Researcher: The target is a four helix bundle protein from Bacteroidota, possibly just one domain of it: MSKIESFEDLTVYQNGLQLAIDLYKKLAHSKEYSLKDQIFRSAVSIPSNIAEGFEREYNKEFIRFLRIVKGSSGELRTQIYIAEGIGIIEKETAMELVSKCKHISSMLRNLIKTRTERFRD

The starting binder is a nanobody: EVQLVESGGGVVQPGRSLRLSCAASGFTFSFYQMHWVRQAPGKGLEWIGNIGLFGTTNYNPSLKSLVTISRDDSTNTLYLQMNSLRAEDTAIYYCARAGEDDDYLDYWGKGTLVTVSS

Backbone model:
């Protein structure tokens, strides 16, 4: 029925993009420049590597990039915990952001499983 | 529990417009792509279109000039605007949620019947 013709059509891409935008907005005025820079790199890498893996048009490459993205999602989640622990993100905001990271990780696990099972070497 | 409830169906004259609604609950609506699908009596399922998290829409090319899909994340509601209705648009209209892997539609409403007749 529905057809995935571009990476913009992927739910995980759309969620990753929204999370990166949200983080930029939420941390715009933070003075913790070093942690903020690390958070932004991790957040941007999520939609960026989904797009790159998709554009390589080879299922094994896409799976490889999705695994890299899953790593970035875990890295970002860790950095959000750090941000909360040092007080630059409120506990409730951090819990919301962590929930979004966990959901992205779940989507990646399911997508990797589908792509692995559908296309065997 | 994920629930999708369609409304707005009924009998409508040819050439008129109709707007269907789909109320979503039991999940974070703003995280998911949403779809409209219809089934005419005795026919198979026909995909109408979808809408993504940023409002980006894709439509069945045969219906593209006749339908508009929108969403309101503040009210967890999906909409289908249909214009210039014809008798062949008589169908049960379903809203559905894209699965997390985007391979299939994982939850469906019970549908709302639209009958186009004079």
């Amino acid at each position: 029925m529905s057809k995935i013709e571009s990476f913009e059509d992927l739910t995980v891409y759309q969620n990753g993009l929204q999370l990166a935008i949200d983080l930029y907005k939420k941390l715009a005025h933070s003075k913790e420049y070093s942690l903020k820079d690390q958070i932004f790199r991790s957040a941007v890498s999520i939609p960026s590597n989904i797009a790159e893996g998709f554009e390589r048009e080879y299922n094994k490459e896409f799976i490889r990039f999705l695994r890299i993205v899953k790593g970035s999602s875990g890295e970002l989640r860790t950095q959000i915990y750090i941000a909360e622990g040092i007080g630059i993100i409120e506990k409730e905001t951090a819990m919301e952001l962590v929930s979004k990271c966990k959901h992205i990780s779940s989507m990646l696990r399911n997508l990797i499983k589908t792509r692995t099972e559908r296309f065997r070497d | 529990e994920v629930q999708l409830v369609e409304s707005g169906g009924g009998v409508v004259q040819p050439g008129r417009s109709l707007r269907l609604s789909c109320a979503a609950s039991g999940f974070t609506f703003s995280f998911y792509q949403m779809h409209w699908v219809r089934q005419a009596p005795g026919k198979g399922l026909e995909w109408i279109g979808n809408i993504g998290l940023f409002g980006t829409t894709n439509y069945n090319p045969s219906l593209k000039s006749l339908v508009t899909i929108s969403r309101d994340d503040s009210t967890n509601t999906l909409y289908l605007q249909m214009n210039s209705l014809r008798a062949e648009d008589t169908a049960i209209y379903y809203c559905a949620r894209a699965g997390e892997d985007d391979d299939y539609l994982d939850y469906w409403g019970k549908g709302t019947l639209v009958t186009v007749s004079s």

How does it sit on the target?

Modeller: The structures are computer models, and all binding effects are predicted from them, not measured. Numbering is sequential along each chain and follows no antibody scheme.

The nanobody covers a mostly helical surface and the target's N-terminal loop. In CDR1, Phe31 and Tyr32 meet target His103, while Gln33 hydrogen-bonds to target Thr11 and the Asp9 backbone. In CDR2, Leu53 and Phe54 lie against target Gln14, and Asn58 bonds to target Asp9. An acidic CDR3 stretch, Glu100 to Asp103, spans the loop and the helix carrying target His103 to Arg118. Framework Trp47 rests on target Met1. This design is our first reference, and any mutant that improves on the reference replaces it.

Researcher: Binder Asp102 touches target Ile4, Leu10 and Thr11, hydrogen-bonding to both the backbone and side chain of Thr11. What does D102H do?

Modeller: It is predicted to be severely damaging. The mutant has no reliable pose, but a histidine ring probably cannot reproduce the carboxylate's hydrogen bonds.

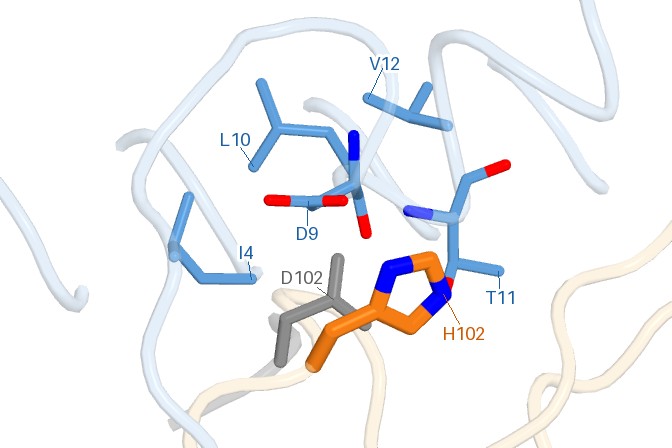
D102H is laid onto the reference pose near target Ile4, Leu10 and Thr11, with the old side chain gray, the new one orange and target residues blue. These views use one predicted model apiece and draw its polar contacts as dashes; the text counts only contacts that most of the models share.

Researcher: Its neighbor Asp101 lies against target Asn110 and Thr114, bonding to the threonine. What about D101I?

Modeller: That swap is computed to be strongly unfavorable, and the binder's placement becomes uncertain. Isoleucine's side chain cannot hydrogen-bond, which may be the cost.

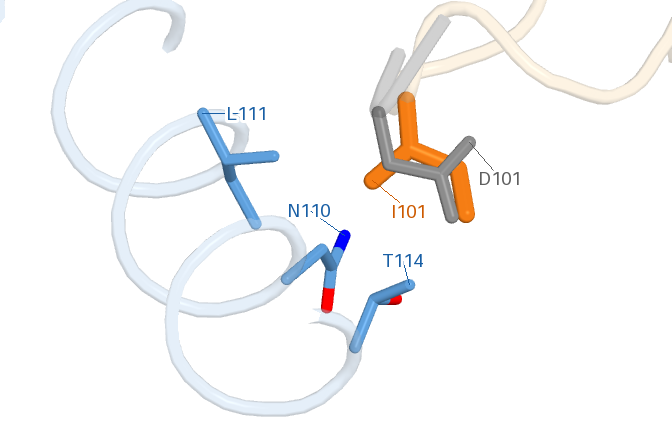
D101I is shown with target Asn110, Leu111 and Thr114.

Researcher: And D102Y, replacing the aspartate that holds target Thr11?

Modeller: Tyrosine is predicted to be very damaging. No trustworthy pose emerges; presumably its large ring is a poor substitute for a compact acceptor beside the target backbone.

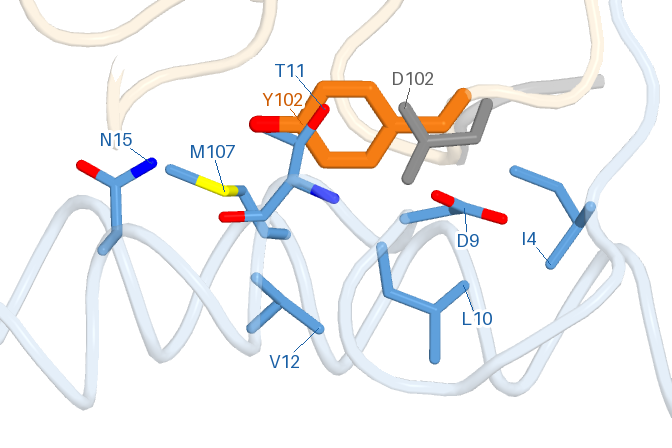
D102Y is overlaid on the reference pose near target Ile4, Leu10 and Thr11.

Researcher: Binder Leu53 rests on target Gln14 and Asn15, with a backbone hydrogen bond to Gln14. How does L53Q fare?

Modeller: It is computed to be highly unfavorable. The new contacts are unclear, though leucine may supply a fit that flexible, polar glutamine lacks, even among polar neighbors.

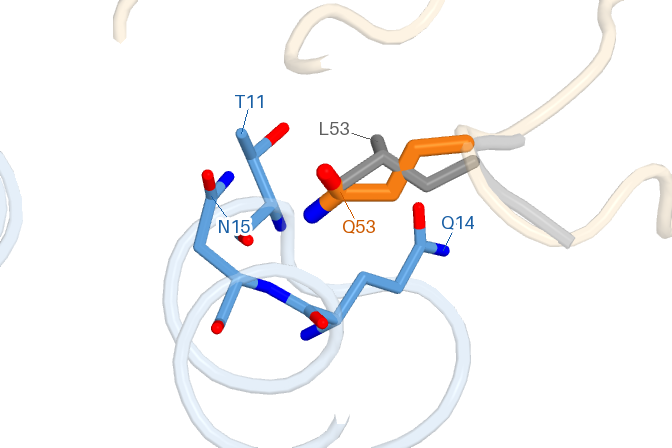
L53Q is laid onto the reference pose beside target Gln14 and Asn15.

Researcher: Binder Phe31 leans on target Lys100 and His103 and has a backbone hydrogen bond to Asn15. What happens with F31I?

Modeller: This mutant's swap is predicted to be heavily damaging, and the complex cannot be modelled with confidence. Branched isoleucine may be unable to reach the surface that the ring covers.

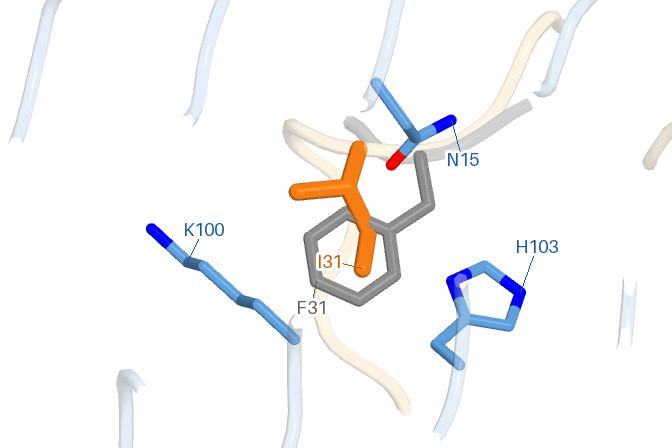
F31I appears with target Asn15, Lys100 and His103.

Researcher: What about F31E, replacing that same ring against target Lys100 and His103?

Modeller: Glutamate is predicted to be highly advantageous, and this mutant becomes the reference. Glu31 keeps the backbone bond to target Asn15 and the contact with His103, while adding a hydrogen bond to His103 and a salt bridge to Lys100. The gain likely comes from giving both target side chains a complementary polar partner.

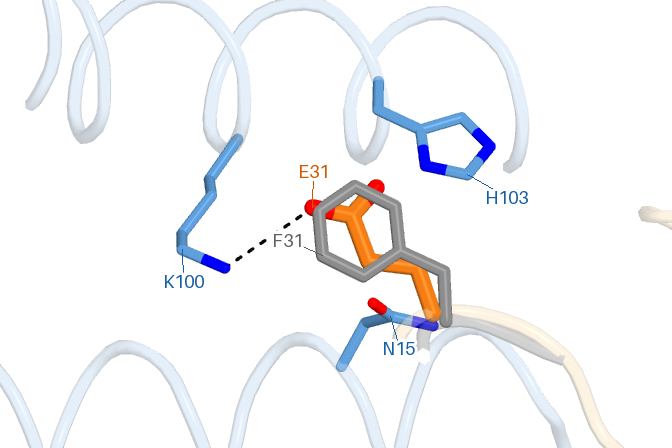
F31E appears with target Asn15, Lys100 and His103.

Researcher: Binder Asp101 now touches target Leu111 as well as Asn110 and Thr114. What does D101G do?

Modeller: Removing the side chain is computed to be very unfavorable. There is no dependable pose. Like isoleucine, glycine lacks a side-chain partner for target Thr114, and it may also loosen CDR3.

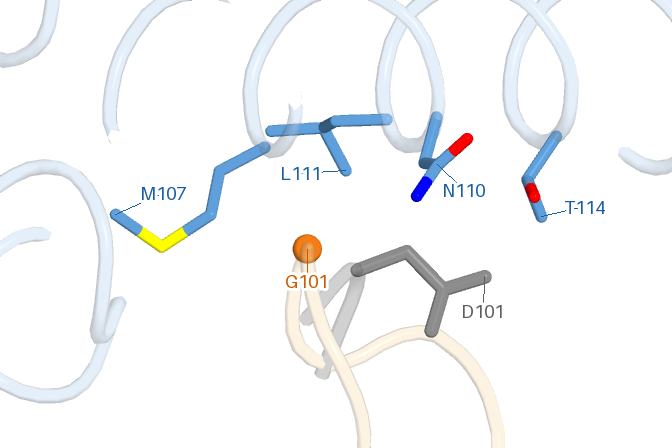
D101G is shown beside target Asn110, Leu111 and Thr114.

Researcher: And L53V, where leucine covers target Gln14 and Asn15?

Modeller: It is predicted to be severely damaging, leaving the binding mode unresolved. Valine is still hydrophobic, so this and the glutamine result suggest that leucine's reach and shape matter.

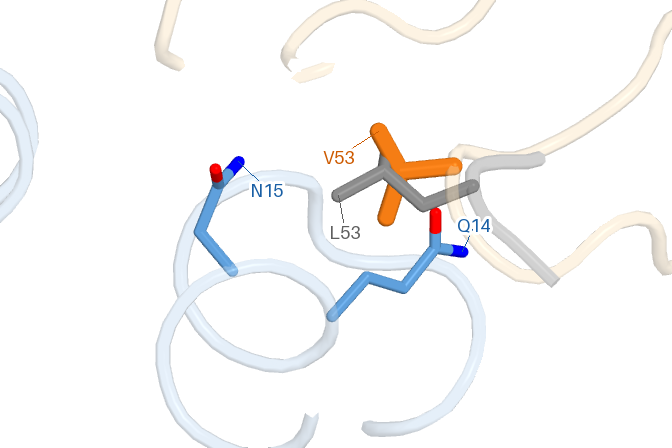
L53V is superimposed on the reference pose at target Gln14 and Asn15.

Researcher: Binder Glu100 hydrogen-bonds to target His103 and lies against Met107. How about E100Y?

Modeller: The swap is computed to be strongly unfavorable. Without a credible pose, I can only infer that a bulky, neutral ring replaces the acid poorly beside target His103.

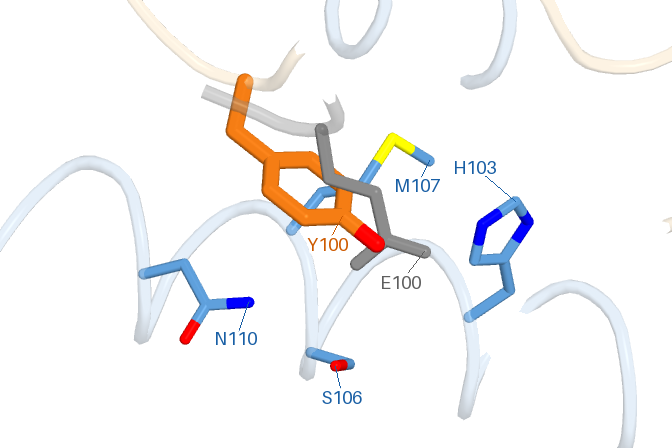
E100Y is drawn with target His103, Ser106, Met107 and Asn110.

Researcher: Binder Asp102 has hydrophobic neighbors in target Ile4 and Leu10, besides its bonds to Thr11. What does D102L give?

Modeller: Leucine is predicted to be very damaging, and the binder has no settled placement. Any hydrophobic contact apparently cannot make up for the bonds to target Thr11.

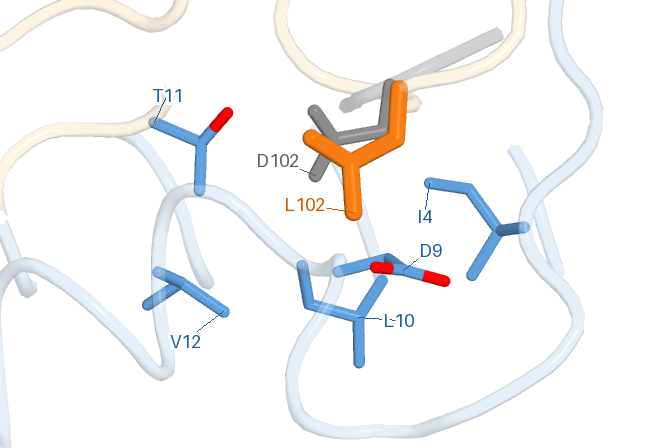
D102L is laid onto the reference pose among target Ile4, Leu10 and Thr11.

Researcher: Binder Glu31 pairs with target Lys100 and His103. What follows from E31R?

Modeller: Reversing the charge is computed to be highly unfavorable. The geometry is uncertain, but arginine would forfeit the salt bridge and probably repel target Lys100.

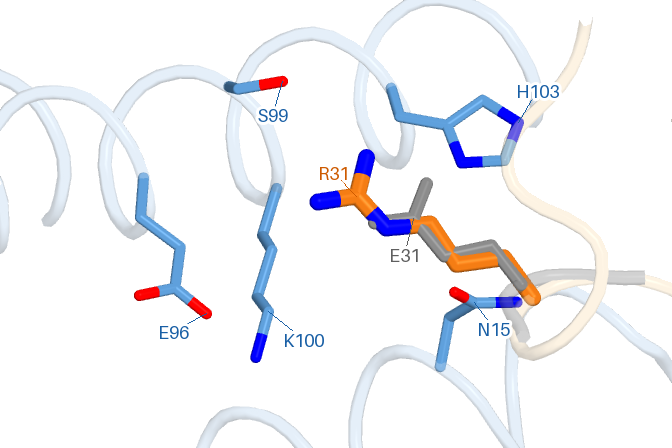
E31R is shown with target Glu96, Ser99, Lys100 and His103.

Researcher: And E31D, which shortens the acid facing those same partners?

Modeller: That is predicted to be severely damaging too, with no reliable pose. Charge alone seems insufficient: glutamate's extra methylene may be needed to reach target Lys100 and His103 together.

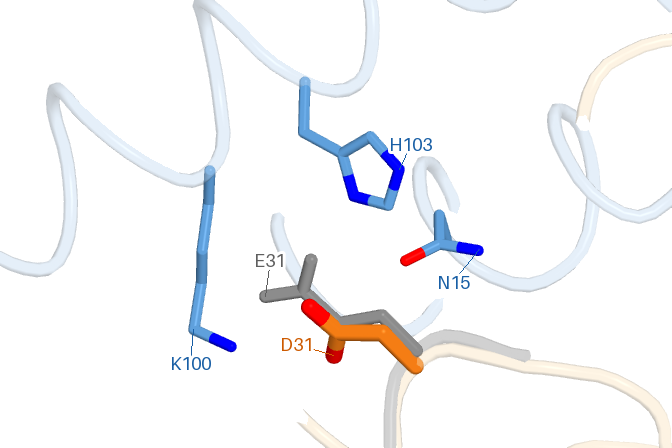
E31D is shown with target Asn15, Lys100 and His103.

Researcher: Binder Phe54 lies across target Gln14, Leu17 and Gln18. How does F54R fare?

Modeller: It is computed to be favorable and joins F31E in the reference. Arg54 still touches target Leu17 and now hydrogen-bonds to Gln18. It no longer rests on target Gln14, which gains a hydrogen bond from binder Gln33. Arginine probably suits this mixed patch by combining a hydrocarbon stem with a polar tip.

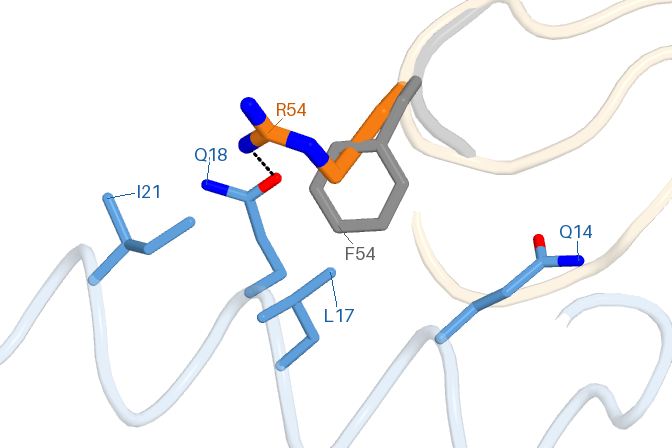
F54R appears beside target Gln14, Leu17, Gln18 and Ile21.

Researcher: What about D102S, at the aspartate bonded to target Thr11?

Modeller: Serine is predicted to be heavily damaging, and its contacts cannot be assigned. Since a small polar residue also does poorly, bulk alone does not explain this position; the carboxylate itself likely matters.

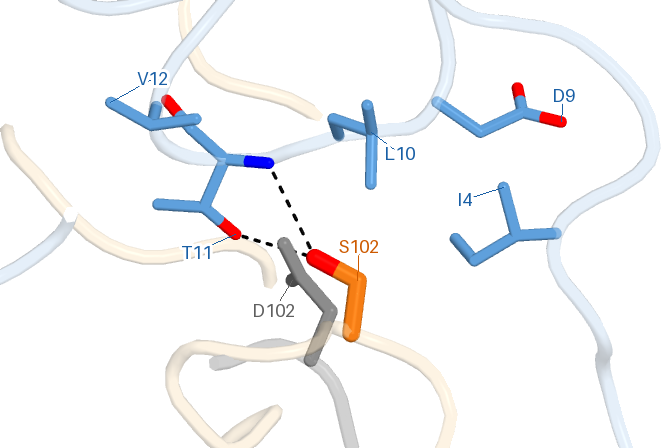
D102S is drawn with target Ile4, Leu10 and Thr11.

Researcher: In this reference, binder Glu100 bonds to target His103 and Asn110 and touches Met107. What does E100D do?

Modeller: It is predicted to be tolerated, with essentially no change, so the reference keeps glutamate. Asp100 makes the same contacts, suggesting that this site, unlike binder position 31, accepts an acid of either length.

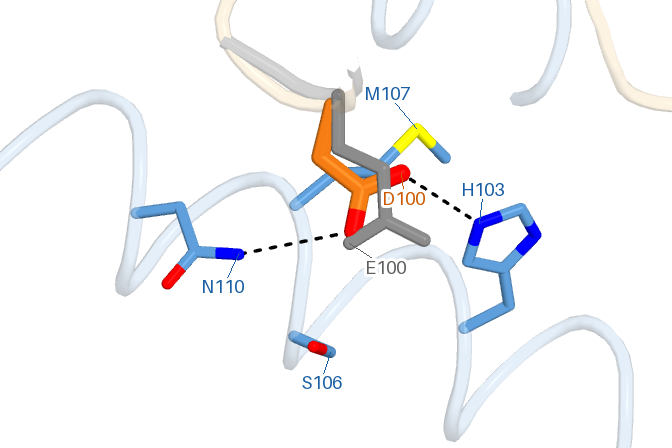
E100D is shown beside target His103, Met107 and Asn110.

Researcher: Binder Ala98 only grazes target Thr11. How about A98M?

Modeller: The swap is computed to be about neutral and is not carried forward. Methionine also just brushes target Thr11, and binder Gln33 loses its bond to target Gln14. The longer side chain seems to add no useful contact.

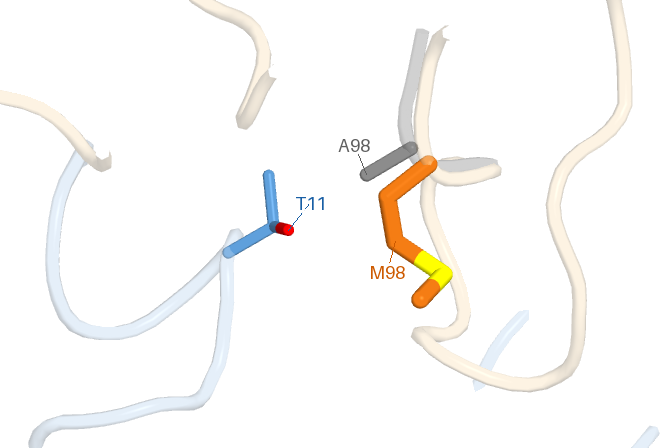
A98M is drawn with target Thr11.

Researcher: And E100W, replacing the acid that meets target His103, Met107 and Asn110?

Modeller: Tryptophan is predicted to be very damaging. It rests on target Asn110 but loses the hydrogen bonds and the Met107 contact. Binder Asp101 also loses its packing against target Asn110 and Leu111 and its bond to Thr114, so the ring probably displaces the adjoining part of CDR3.

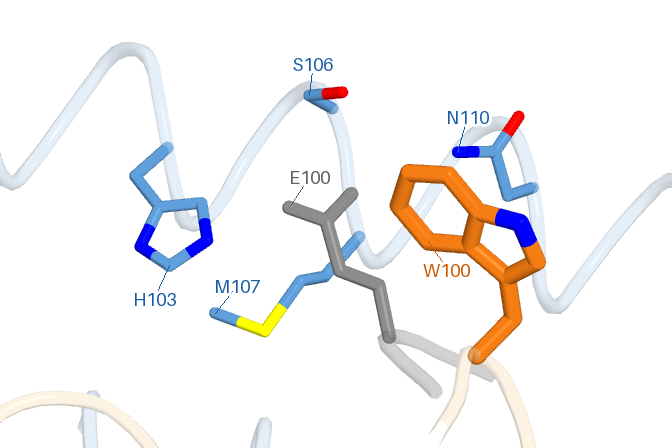
E100W appears with target His103, Met107 and Asn110.

Researcher: What does E31N do, where glutamate engages target Lys100, His103 and Asn15?

Modeller: It is computed to be strongly unfavorable. Asn31 retains the contacts with target Asn15 and His103, but the Lys100 salt bridge disappears, and binder Asp101 no longer lies against target Asn110. This points to the salt bridge as an important part of glutamate's contribution.

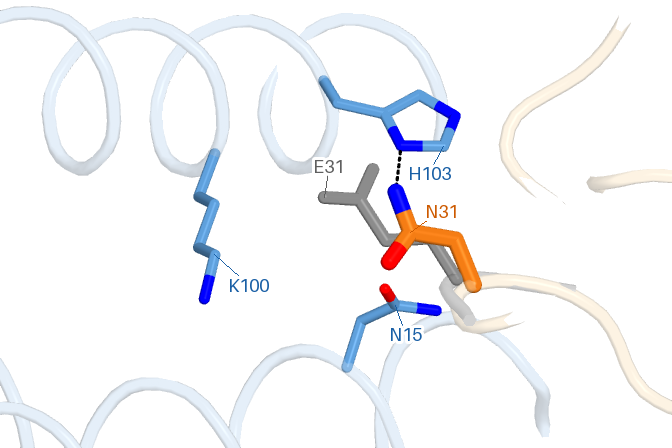
E31N appears beside target Asn15, Lys100 and His103.

Researcher: Binder Asn58 makes only glancing contact with target Asp9 in this reference. What about N58K?

Modeller: Lysine is predicted to be advantageous, making this mutant the reference. Lys58 forms salt bridges with target Glu5 and Asp9. Its length and positive charge likely suit this acidic patch.

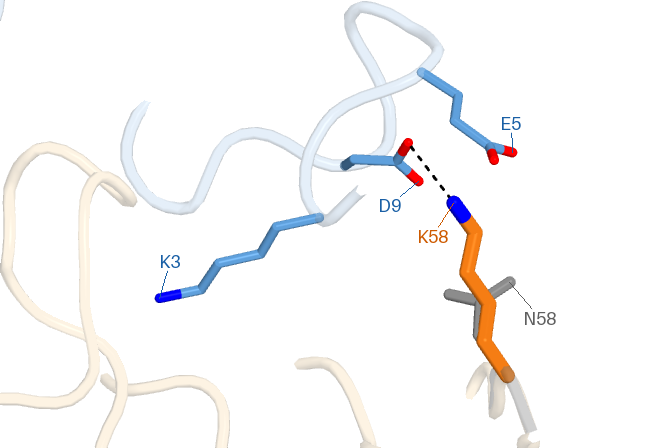
N58K is shown with target Lys3, Glu5 and Asp9.

Researcher: Which design is best overall?

Modeller: The one carrying F31E, F54R and N58K. Together they are computed to be highly favorable relative to the start, and the interface is modelled with confidence.

Its sequence is: EVQLVESGGGVVQPGRSLRLSCAASGFTFSEYQMHWVRQAPGKGLEWIGNIGLRGTTKYNPSLKSLVTISRDDSTNTLYLQMNSLRAEDTAIYYCARAGEDDDYLDYWGKGTLVTVSS

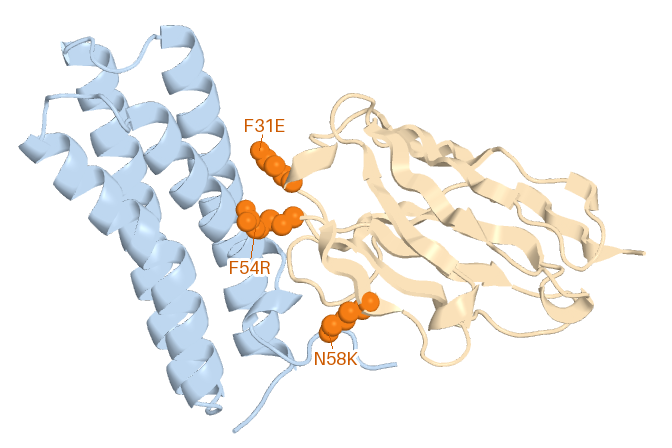
The whole final complex has the target in pale blue and the binder in pale orange, with the side chains from F31E, F54R and N58K as orange spheres.

Researcher: What does this target want from a binder?

Modeller: The predictions favor well-placed charges and hydrogen bonds. On the binder, that means glutamate at 31 for target Lys100 and His103, lysine at 58 for target Glu5 and Asp9, and arginine at 54 for target Leu17 and Gln18. Leucine is preferred at 53, against target Gln14 and Asn15.

They also favor an acidic CDR3: either acid at 100 for target His103 and Asn110, aspartate at 101 for target Thr114, and aspartate at 102 for target Thr11. Binder Tyr32, Gln33, Trp47 and Asp103, which pairs with target Arg118, make modelled contacts too, though no swap tests them.

The predictions argue against aromatic rings at binder position 100, giving up the aspartates at 101 and 102, shortening Leu53 or making it polar, and removing, reversing or shortening the acid at 31. Even conservative swaps can be costly in these models, so a side chain appears to need suitable reach as well as suitable chemistry.